The target is a nuclease from Rogerhendrixvirus.

Target sequence: MAAPTNEAGLVKQIVVAVKKQYPDSWIMKVHGGPMQVAGIPDLLIVVHGLLIGAEVKHQKPRESEEHARGRATPIQRAQIEKLRKAGATADVVLSAQETLALIEQAIITNQEKRNG

Starting binder sequence: SADERVLRQLFAFLASVIRDEPDPERAERYVKELKAELDRVLRERVPLSKGMKAQMKATKGQFDEAAAAQ

Structure prediction before any mutation:
């Protein structure tokens, strides 16, 4: 499967992957909209009664993962923290696989709270 | 429902982003775009419960109030 060539392509790939695994999910795409400058995560996902914020960064050719994640701005990281304080799961993601893992993490954490 | 609760959480977060925006013209632009996105989401979910319809109406008011608070 070909890697996306830019952030917009990666966001589209992530939306497709999330809808495939969680067909009843709700996805609000912030990327490319006017609120992007506010630092809101590119994707706001509601699934299994949980809110997930995914700030998408495209890892460029020859770019390390660390550098790609580092392109998240201070305002983007502040919005991630605001979401976490409100009880949501939020992070920077570099791939559809990372986004699906973030959702799975949220589901597992919620199950642990209910069972505890 | 759990989905209704999480949507209230999401919309409260978005209202806080509007409230924290220092530029009132930008805050008003955010409100316009979020109302449009909310209308799109409503069109995609059929049928809507009375609770979800009420939440969506209240949310548009929340965005307006957040923008007015500067």

All structures and effects on binding described here are computed, and none has been measured in an experiment.

The binder variant Leu10Val/Arg26Gln is predicted to be tolerated, with no clear gain, so the starting design is retained. In helix 1, the shorter Val10 keeps target Leu51 but exchanges target Leu44 for Trp26. Position 26, in helix 2, only grazes target Val37 with either side chain.

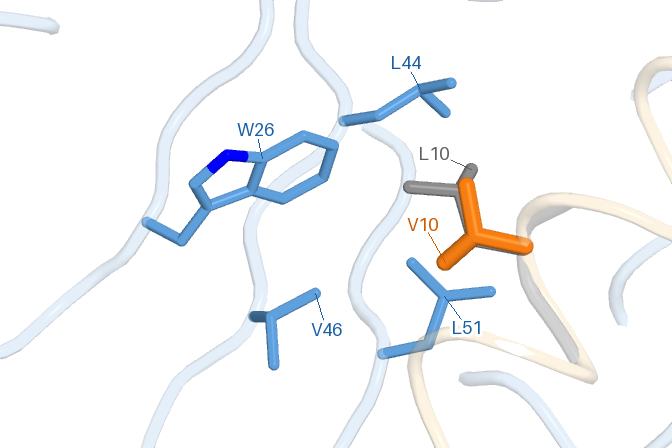
Leu10Val, with the old side chain in gray, the new one in orange, and target Trp26, Leu44, Val46 and Leu51 in blue. Here and below, any dashes link polar atoms that lie close in one sampled model; the text counts only contacts that most of the models share.

Glu21Gln/Glu25Lys is predicted to destabilize the complex. Neither binder residue, Glu21 in a loop or Glu25 in helix 2, has a lasting target contact, yet the variant cannot be placed reliably. The shift toward positive charge may matter, but the edits are not separated.

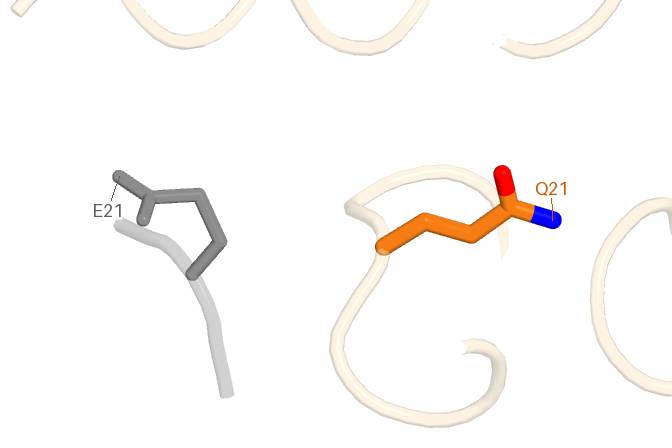
Glu21Gln, with the variant overlaid on the earlier pose and no target residue near enough to show.

Phe13Val/Asp20Glu is predicted to be severely damaging. In helix 1, Phe13 lies against target Ile40, Gln79, Lys82 and Leu83, and Asp20 forms a salt bridge with target Lys82. The variant has no well-defined binding mode. Valine is plausibly too small to replace the ring, although the longer acid could contribute.

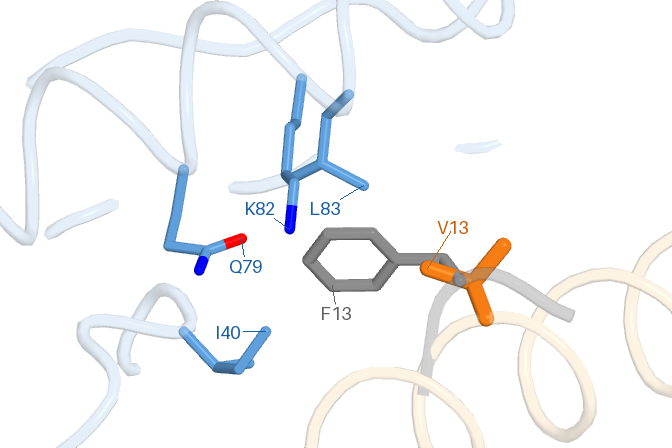
Phe13Val beside target Ile40, Gln79, Lys82 and Leu83.

With Gln9Asn/Tyr30Met, the modelled interface improves, and both edits are carried forward. In helix 1, Asn9 gives up the contact of Gln9 with target Leu51 and its hydrogen bond to the backbone of target Ala86. In helix 2, Met30 keeps target Pro34 and Met35 but no longer reaches Val37 and Ala38. A flexible side chain may fit this nonpolar patch more comfortably, though this variant cannot assign credit.

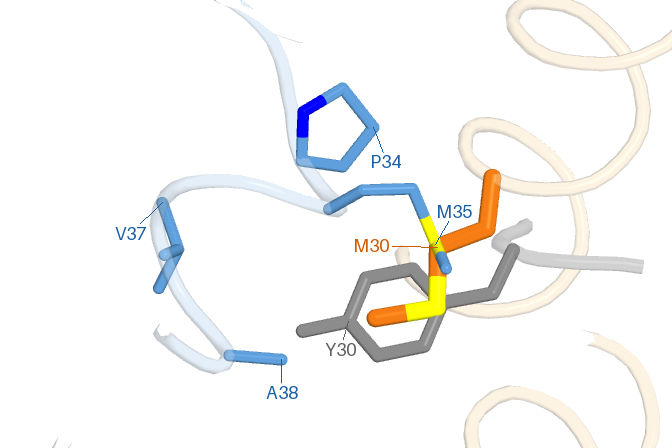
Tyr30Met beside target Pro34, Met35, Val37 and Ala38.

Thr59Val/Asp64Glu is predicted to be advantageous and becomes the best design so far. Neither helix 3 position engages the target before or after. Elsewhere, binder Arg40 gains contact with target Trp26, while binder Glu37 loses a hydrogen bond to the backbone of target Lys29. The benefit is presumably indirect.

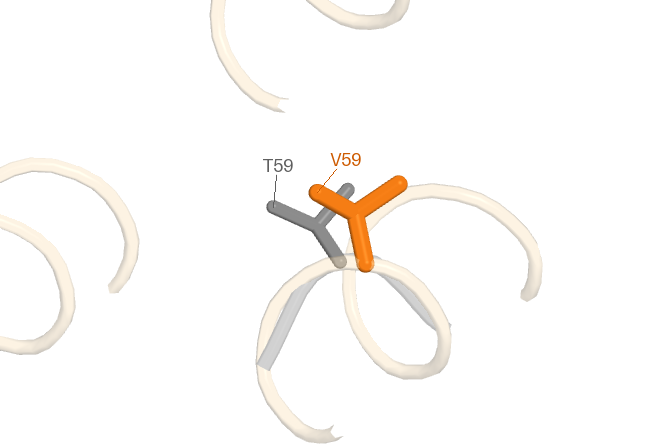
Thr59Val, with the earlier binder overlaid on the new pose and no target residue near enough to show.

Glu21Met is predicted to destabilize the complex strongly. The loop glutamate has no persistent target partner, yet with methionine the binder's placement becomes uncertain. Contacts do not explain this, and the acid may instead support the loop's shape or the overall charge balance.

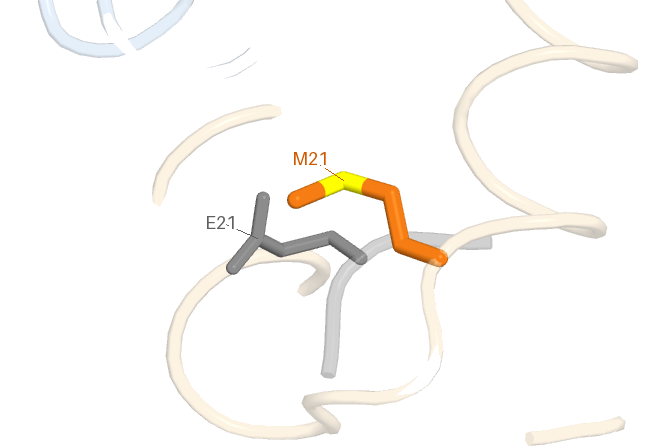
Glu21Met, with no target residue in drawing range.

With Phe11Tyr, the modelled interface deteriorates sharply. Either ring at this helix 1 position rests on target Trp26, but binder Leu14 and Val17 lose target Met35, and binder Asp3 loses its hydrogen bond to the backbone of target His48. The added hydroxyl may be hard to accommodate, disturbing how the helix sits.

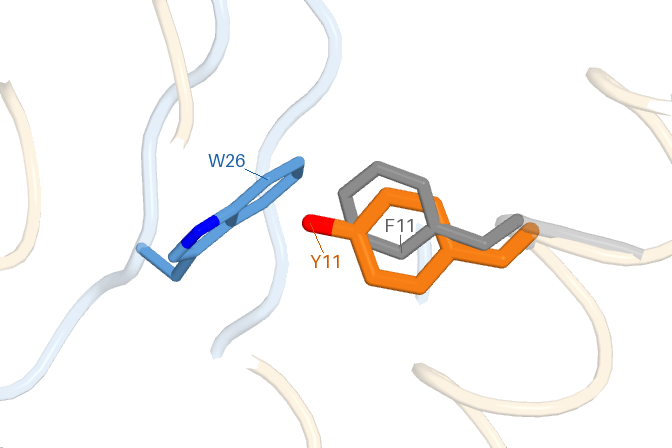
Phe11Tyr beside target Trp26.

Leu7Ala is predicted to be highly damaging. Leu7, in helix 1, contacts target Trp26 and Val46, whereas alanine reaches neither. The binder shifts and picks up other contacts, but its Asp3 loses target Val46 and the backbone hydrogen bonds to His48 and Gly49. The bulk of leucine appears to hold this end of the helix in place.

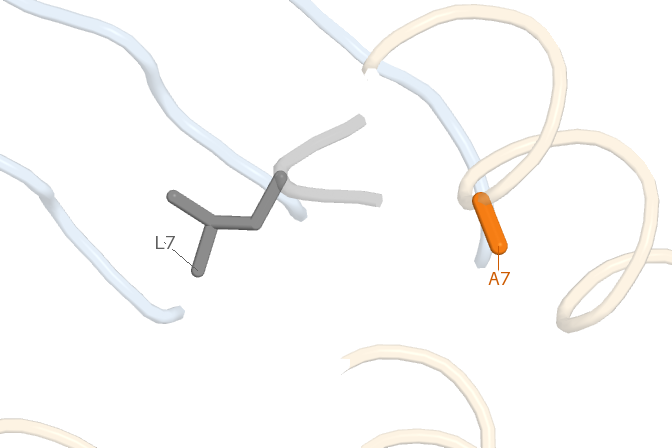
Leu7Ala, with the earlier binder overlaid on the new pose and no target residue in drawing range.

Asp3Met/Arg26Ile is predicted to destabilize the complex markedly. Met3, in helix 1, still touches target Val46 but cannot reproduce the carboxylate's hydrogen bonds to the backbone of target His48 and Gly49. Binder Arg26 lies against target Pro34 and Val37 in the best design so far, while Ile26 only brushes Pro34. Either loss could be responsible.

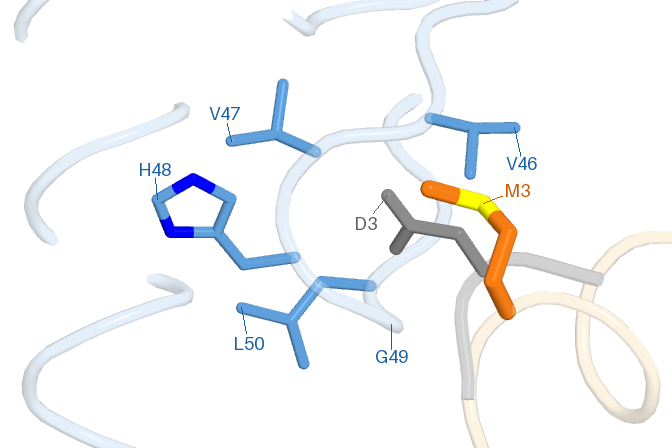
Asp3Met beside target Val46, Val47, His48, Gly49 and Leu50.

With the reversion Met30Tyr, the modelled interface deteriorates. Tyrosine regains target Val37 and Ala38, and binder Ser16 and Asp20 make polar contacts with target Lys82. However, binder Asp3, Leu10 and Leu14 lose target His48, Leu44 and Met35, respectively. This single edit shows that methionine is favored here, perhaps because it lets helix 1 sit more snugly.

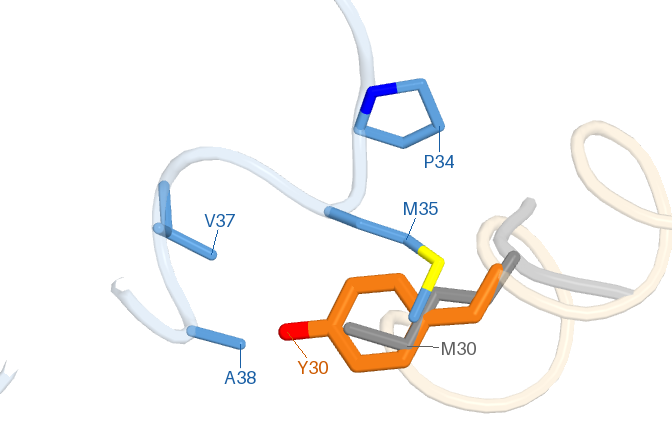
Met30Tyr beside target Pro34, Met35, Val37 and Ala38.

Arg40Met is predicted to stabilize the complex and is kept. Arg40, in helix 2, touches target Trp26 and hydrogen bonds to the backbone of target Ile27. Methionine holds neither contact, while binder Asp3 gains target Val47. The contacts offer no clear explanation, though removing a charge beside a nonpolar surface may lower the cost of shedding water.

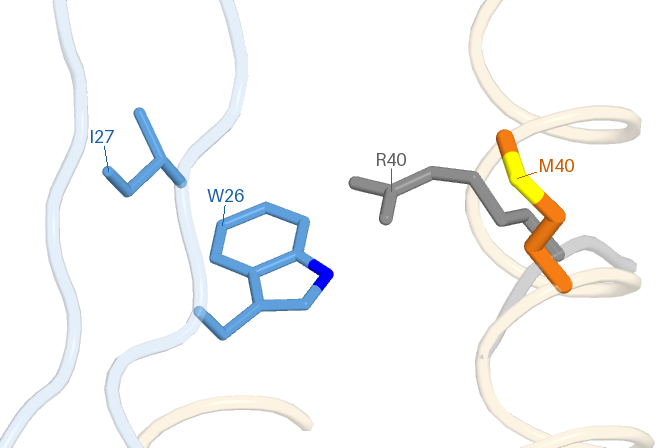
Arg40Met beside target Trp26 and Ile27.

Glu21Met/Ser49Glu is predicted to be severely damaging. Both original loop residues lack stable target contacts, and the variant has no dependable placement. This echoes Glu21Met alone, so the result says little about Ser49Glu.

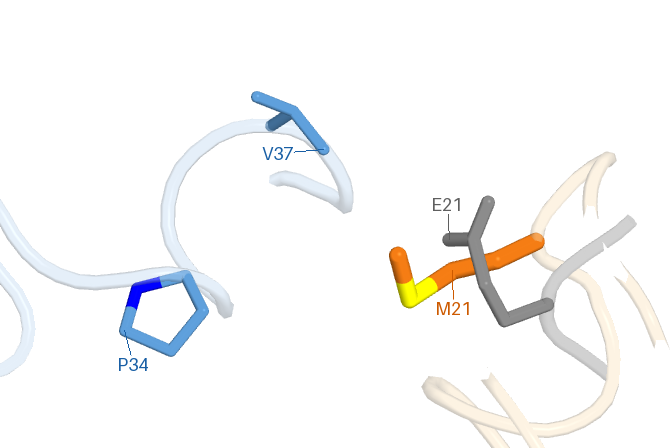
Glu21Met with target Pro34 and Val37.

Ala2Ser/Gly51Ala is predicted to be advantageous, and both edits join the best design so far. At the start of helix 1, Ala2 grazes target Gly49, and Ser2 lightly touches His48 as well. Position 51, in helix 3, stays out of the interface. Serine suits helix starts and alanine favors helices more than glycine does, so either edit might steady the binder's fold.

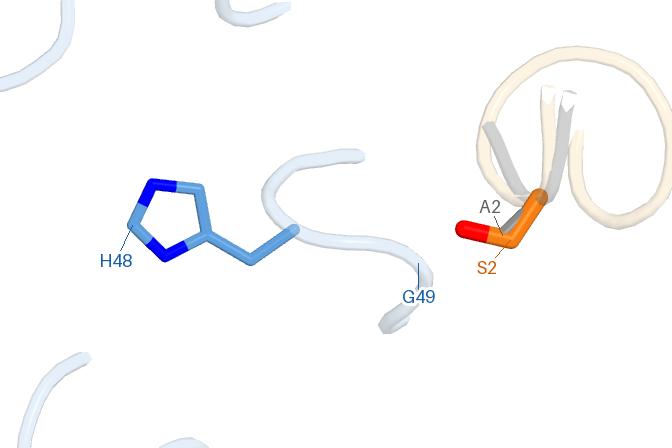
Ala2Ser beside target His48 and Gly49.

Ser49Glu/Lys53Glu is predicted to destabilize the complex. Neither the loop position 49 nor the helix 3 position 53 holds a target contact before or after. The added negative charge is a possible cause.

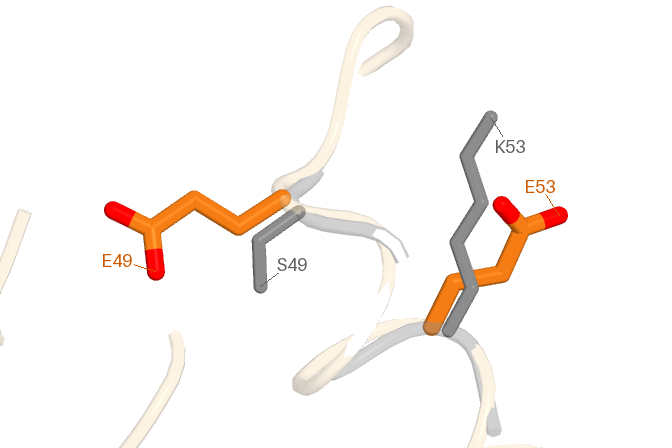
Ser49Glu/Lys53Glu, with no target residue near enough to show.

With Glu21Met/Lys53Glu, the modelled interface deteriorates greatly. Met21 makes no lasting contact, and Glu53 newly touches target Trp26. Binder Asp3 loses target Val47 and its bond to His48, and binder Arg26 loses target Pro34. The result fits the earlier sensitivity of Glu21, although an acid against the target's aromatic ring may add a penalty.

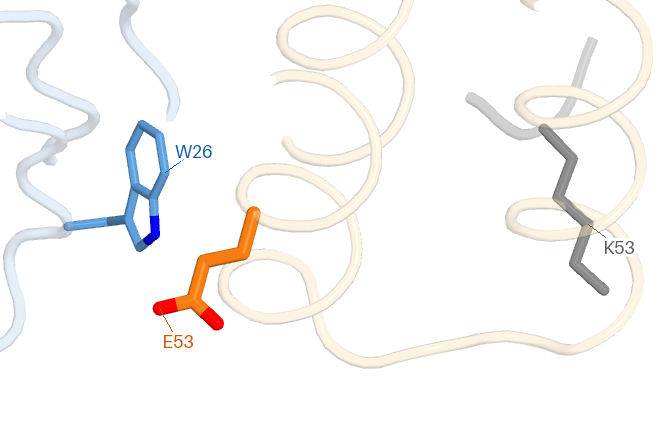
Lys53Glu beside target Trp26, with the earlier binder overlaid on the new pose.

Lys53Glu/Ala58Lys is predicted to be damaging. Both helix 3 positions remain outside the interface, but binder Phe13 loses target Lys82. Lys53Glu recurs in unfavorable variants, which casts suspicion on it without isolating its effect.

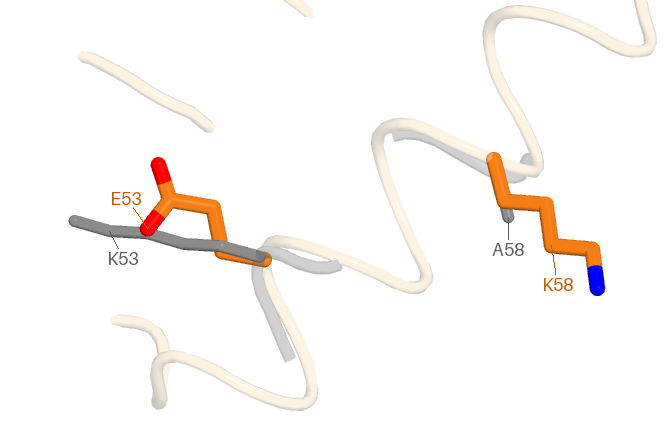
Lys53Glu/Ala58Lys, with no target residue in drawing range.

Asp3Tyr/Arg26Gln is predicted to destabilize the complex strongly. Tyr3 rests on target Gly49, giving up the aspartate's contacts with Val46 and Val47 and its backbone hydrogen bonds. Gln26 loses target Val37 and only skims Pro34. Arg26Gln is part of an earlier tolerated variant, which points toward position 3, although the arginine is less engaged in that earlier setting.

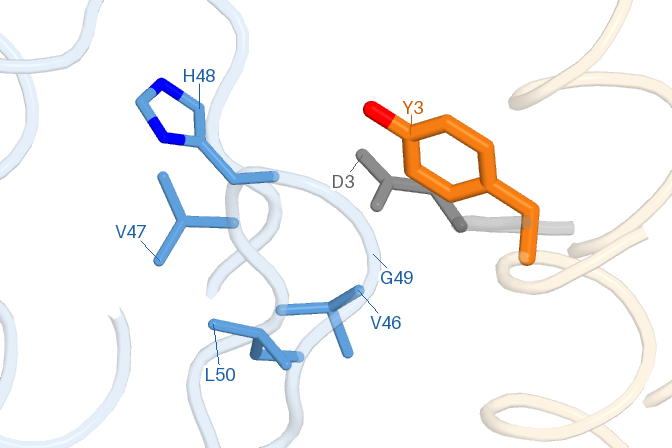
Asp3Tyr beside target Val46, Val47, His48, Gly49 and Leu50.

With Val6Ile/Arg43Lys, the modelled interface deteriorates sharply. Ile6, in helix 1, keeps the valine's contacts with target Val46, Gly49 and Leu51, and position 43, in helix 2, remains unengaged. Binder Asp3 loses target Val47, and binder Glu33 loses target Met28. The larger isoleucine may crowd a close fit, but a role for Lys43 cannot be excluded.

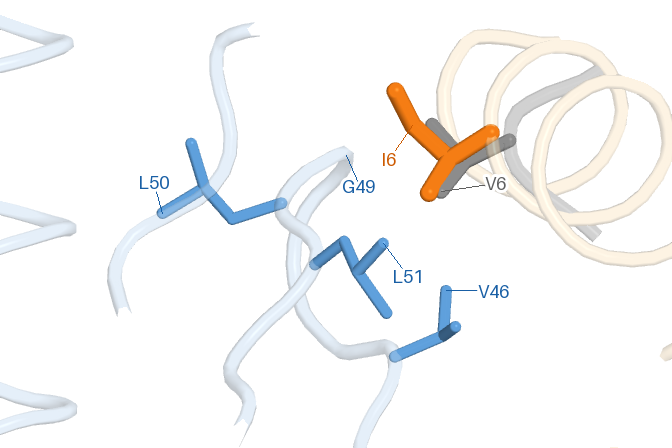
Val6Ile beside target Val46, Gly49, Leu50 and Leu51.

Arg26Met/Glu37Ile is predicted to be highly damaging. In helix 2, Met26 keeps target Pro34 but loses Val37, while Ile37 keeps target Met28 and adds Trp26. Binder Phe11 loses that same tryptophan, and binder Asp3 loses target Val47 and its bond to His48. The new nonpolar contact may come at the expense of helix 1, though neither edit is tested alone.

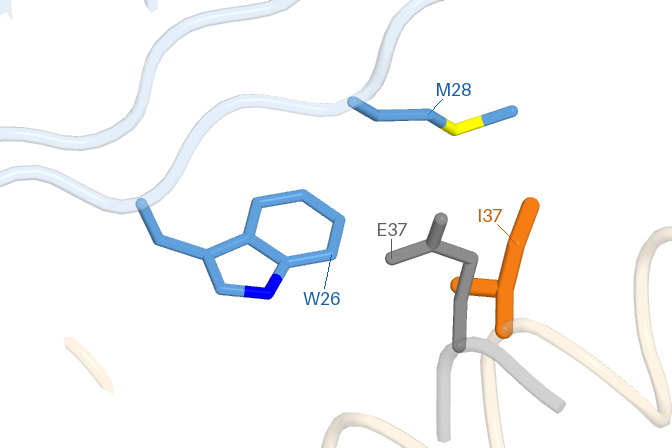
Glu37Ile beside target Trp26 and Met28.

The best design overall carries Ala2Ser/Gln9Asn/Tyr30Met/Arg40Met/Gly51Ala/Thr59Val/Asp64Glu. Its interface is modelled with confidence and is predicted to be much more favorable than that of the starting design.

Final binder sequence: SSDERVLRNLFAFLASVIRDEPDPERAERMVKELKAELDMVLRERVPLSKAMKAQMKAVKGQFEEAAAAQ

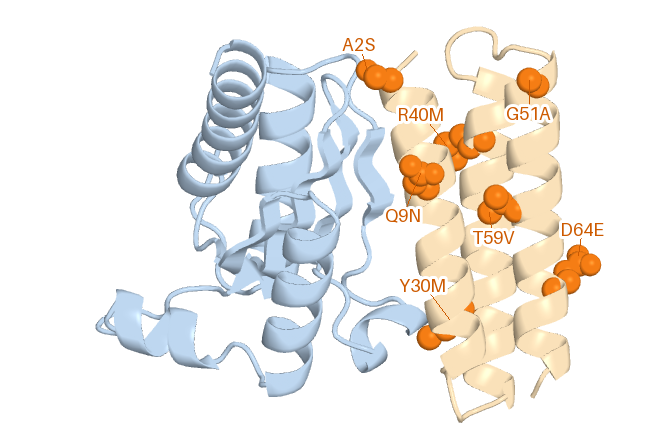
The final complex, with the target in pale blue, the binder in pale orange, and side chains that differ from the start as orange spheres.

The predictions favor a binder whose helix 1 lays closely fitted nonpolar side chains across the target's strands. Binder Val6, Leu7, Leu10, Phe11 and Leu14 together cover target Trp26, Leu44, Val46 and Leu51. Position 7 needs more bulk than alanine, position 11 prefers phenylalanine to tyrosine, and position 10 appears to accept valine. Paired edits suggest keeping a compact valine at 6, an aspartate at 3 to bond with the backbone of target His48 and Gly49, and a large ring at 13 against target Ile40, Lys82 and Leu83.

On helix 2, the predictions prefer methionine to tyrosine at 30, against target Pro34 and Met35, and methionine to arginine at 40. Binder Arg26 and Arg29 also meet target Pro34, binder Glu33, Leu34 and Glu37 cover target Met28, and binder Val41 meets target Trp26, though their individual requirements are unresolved. Away from the interface, the models favor keeping binder Glu21 and, less certainly, Lys53. Edits that gain local contacts while loosening the hold of helix 1 on the target are best avoided.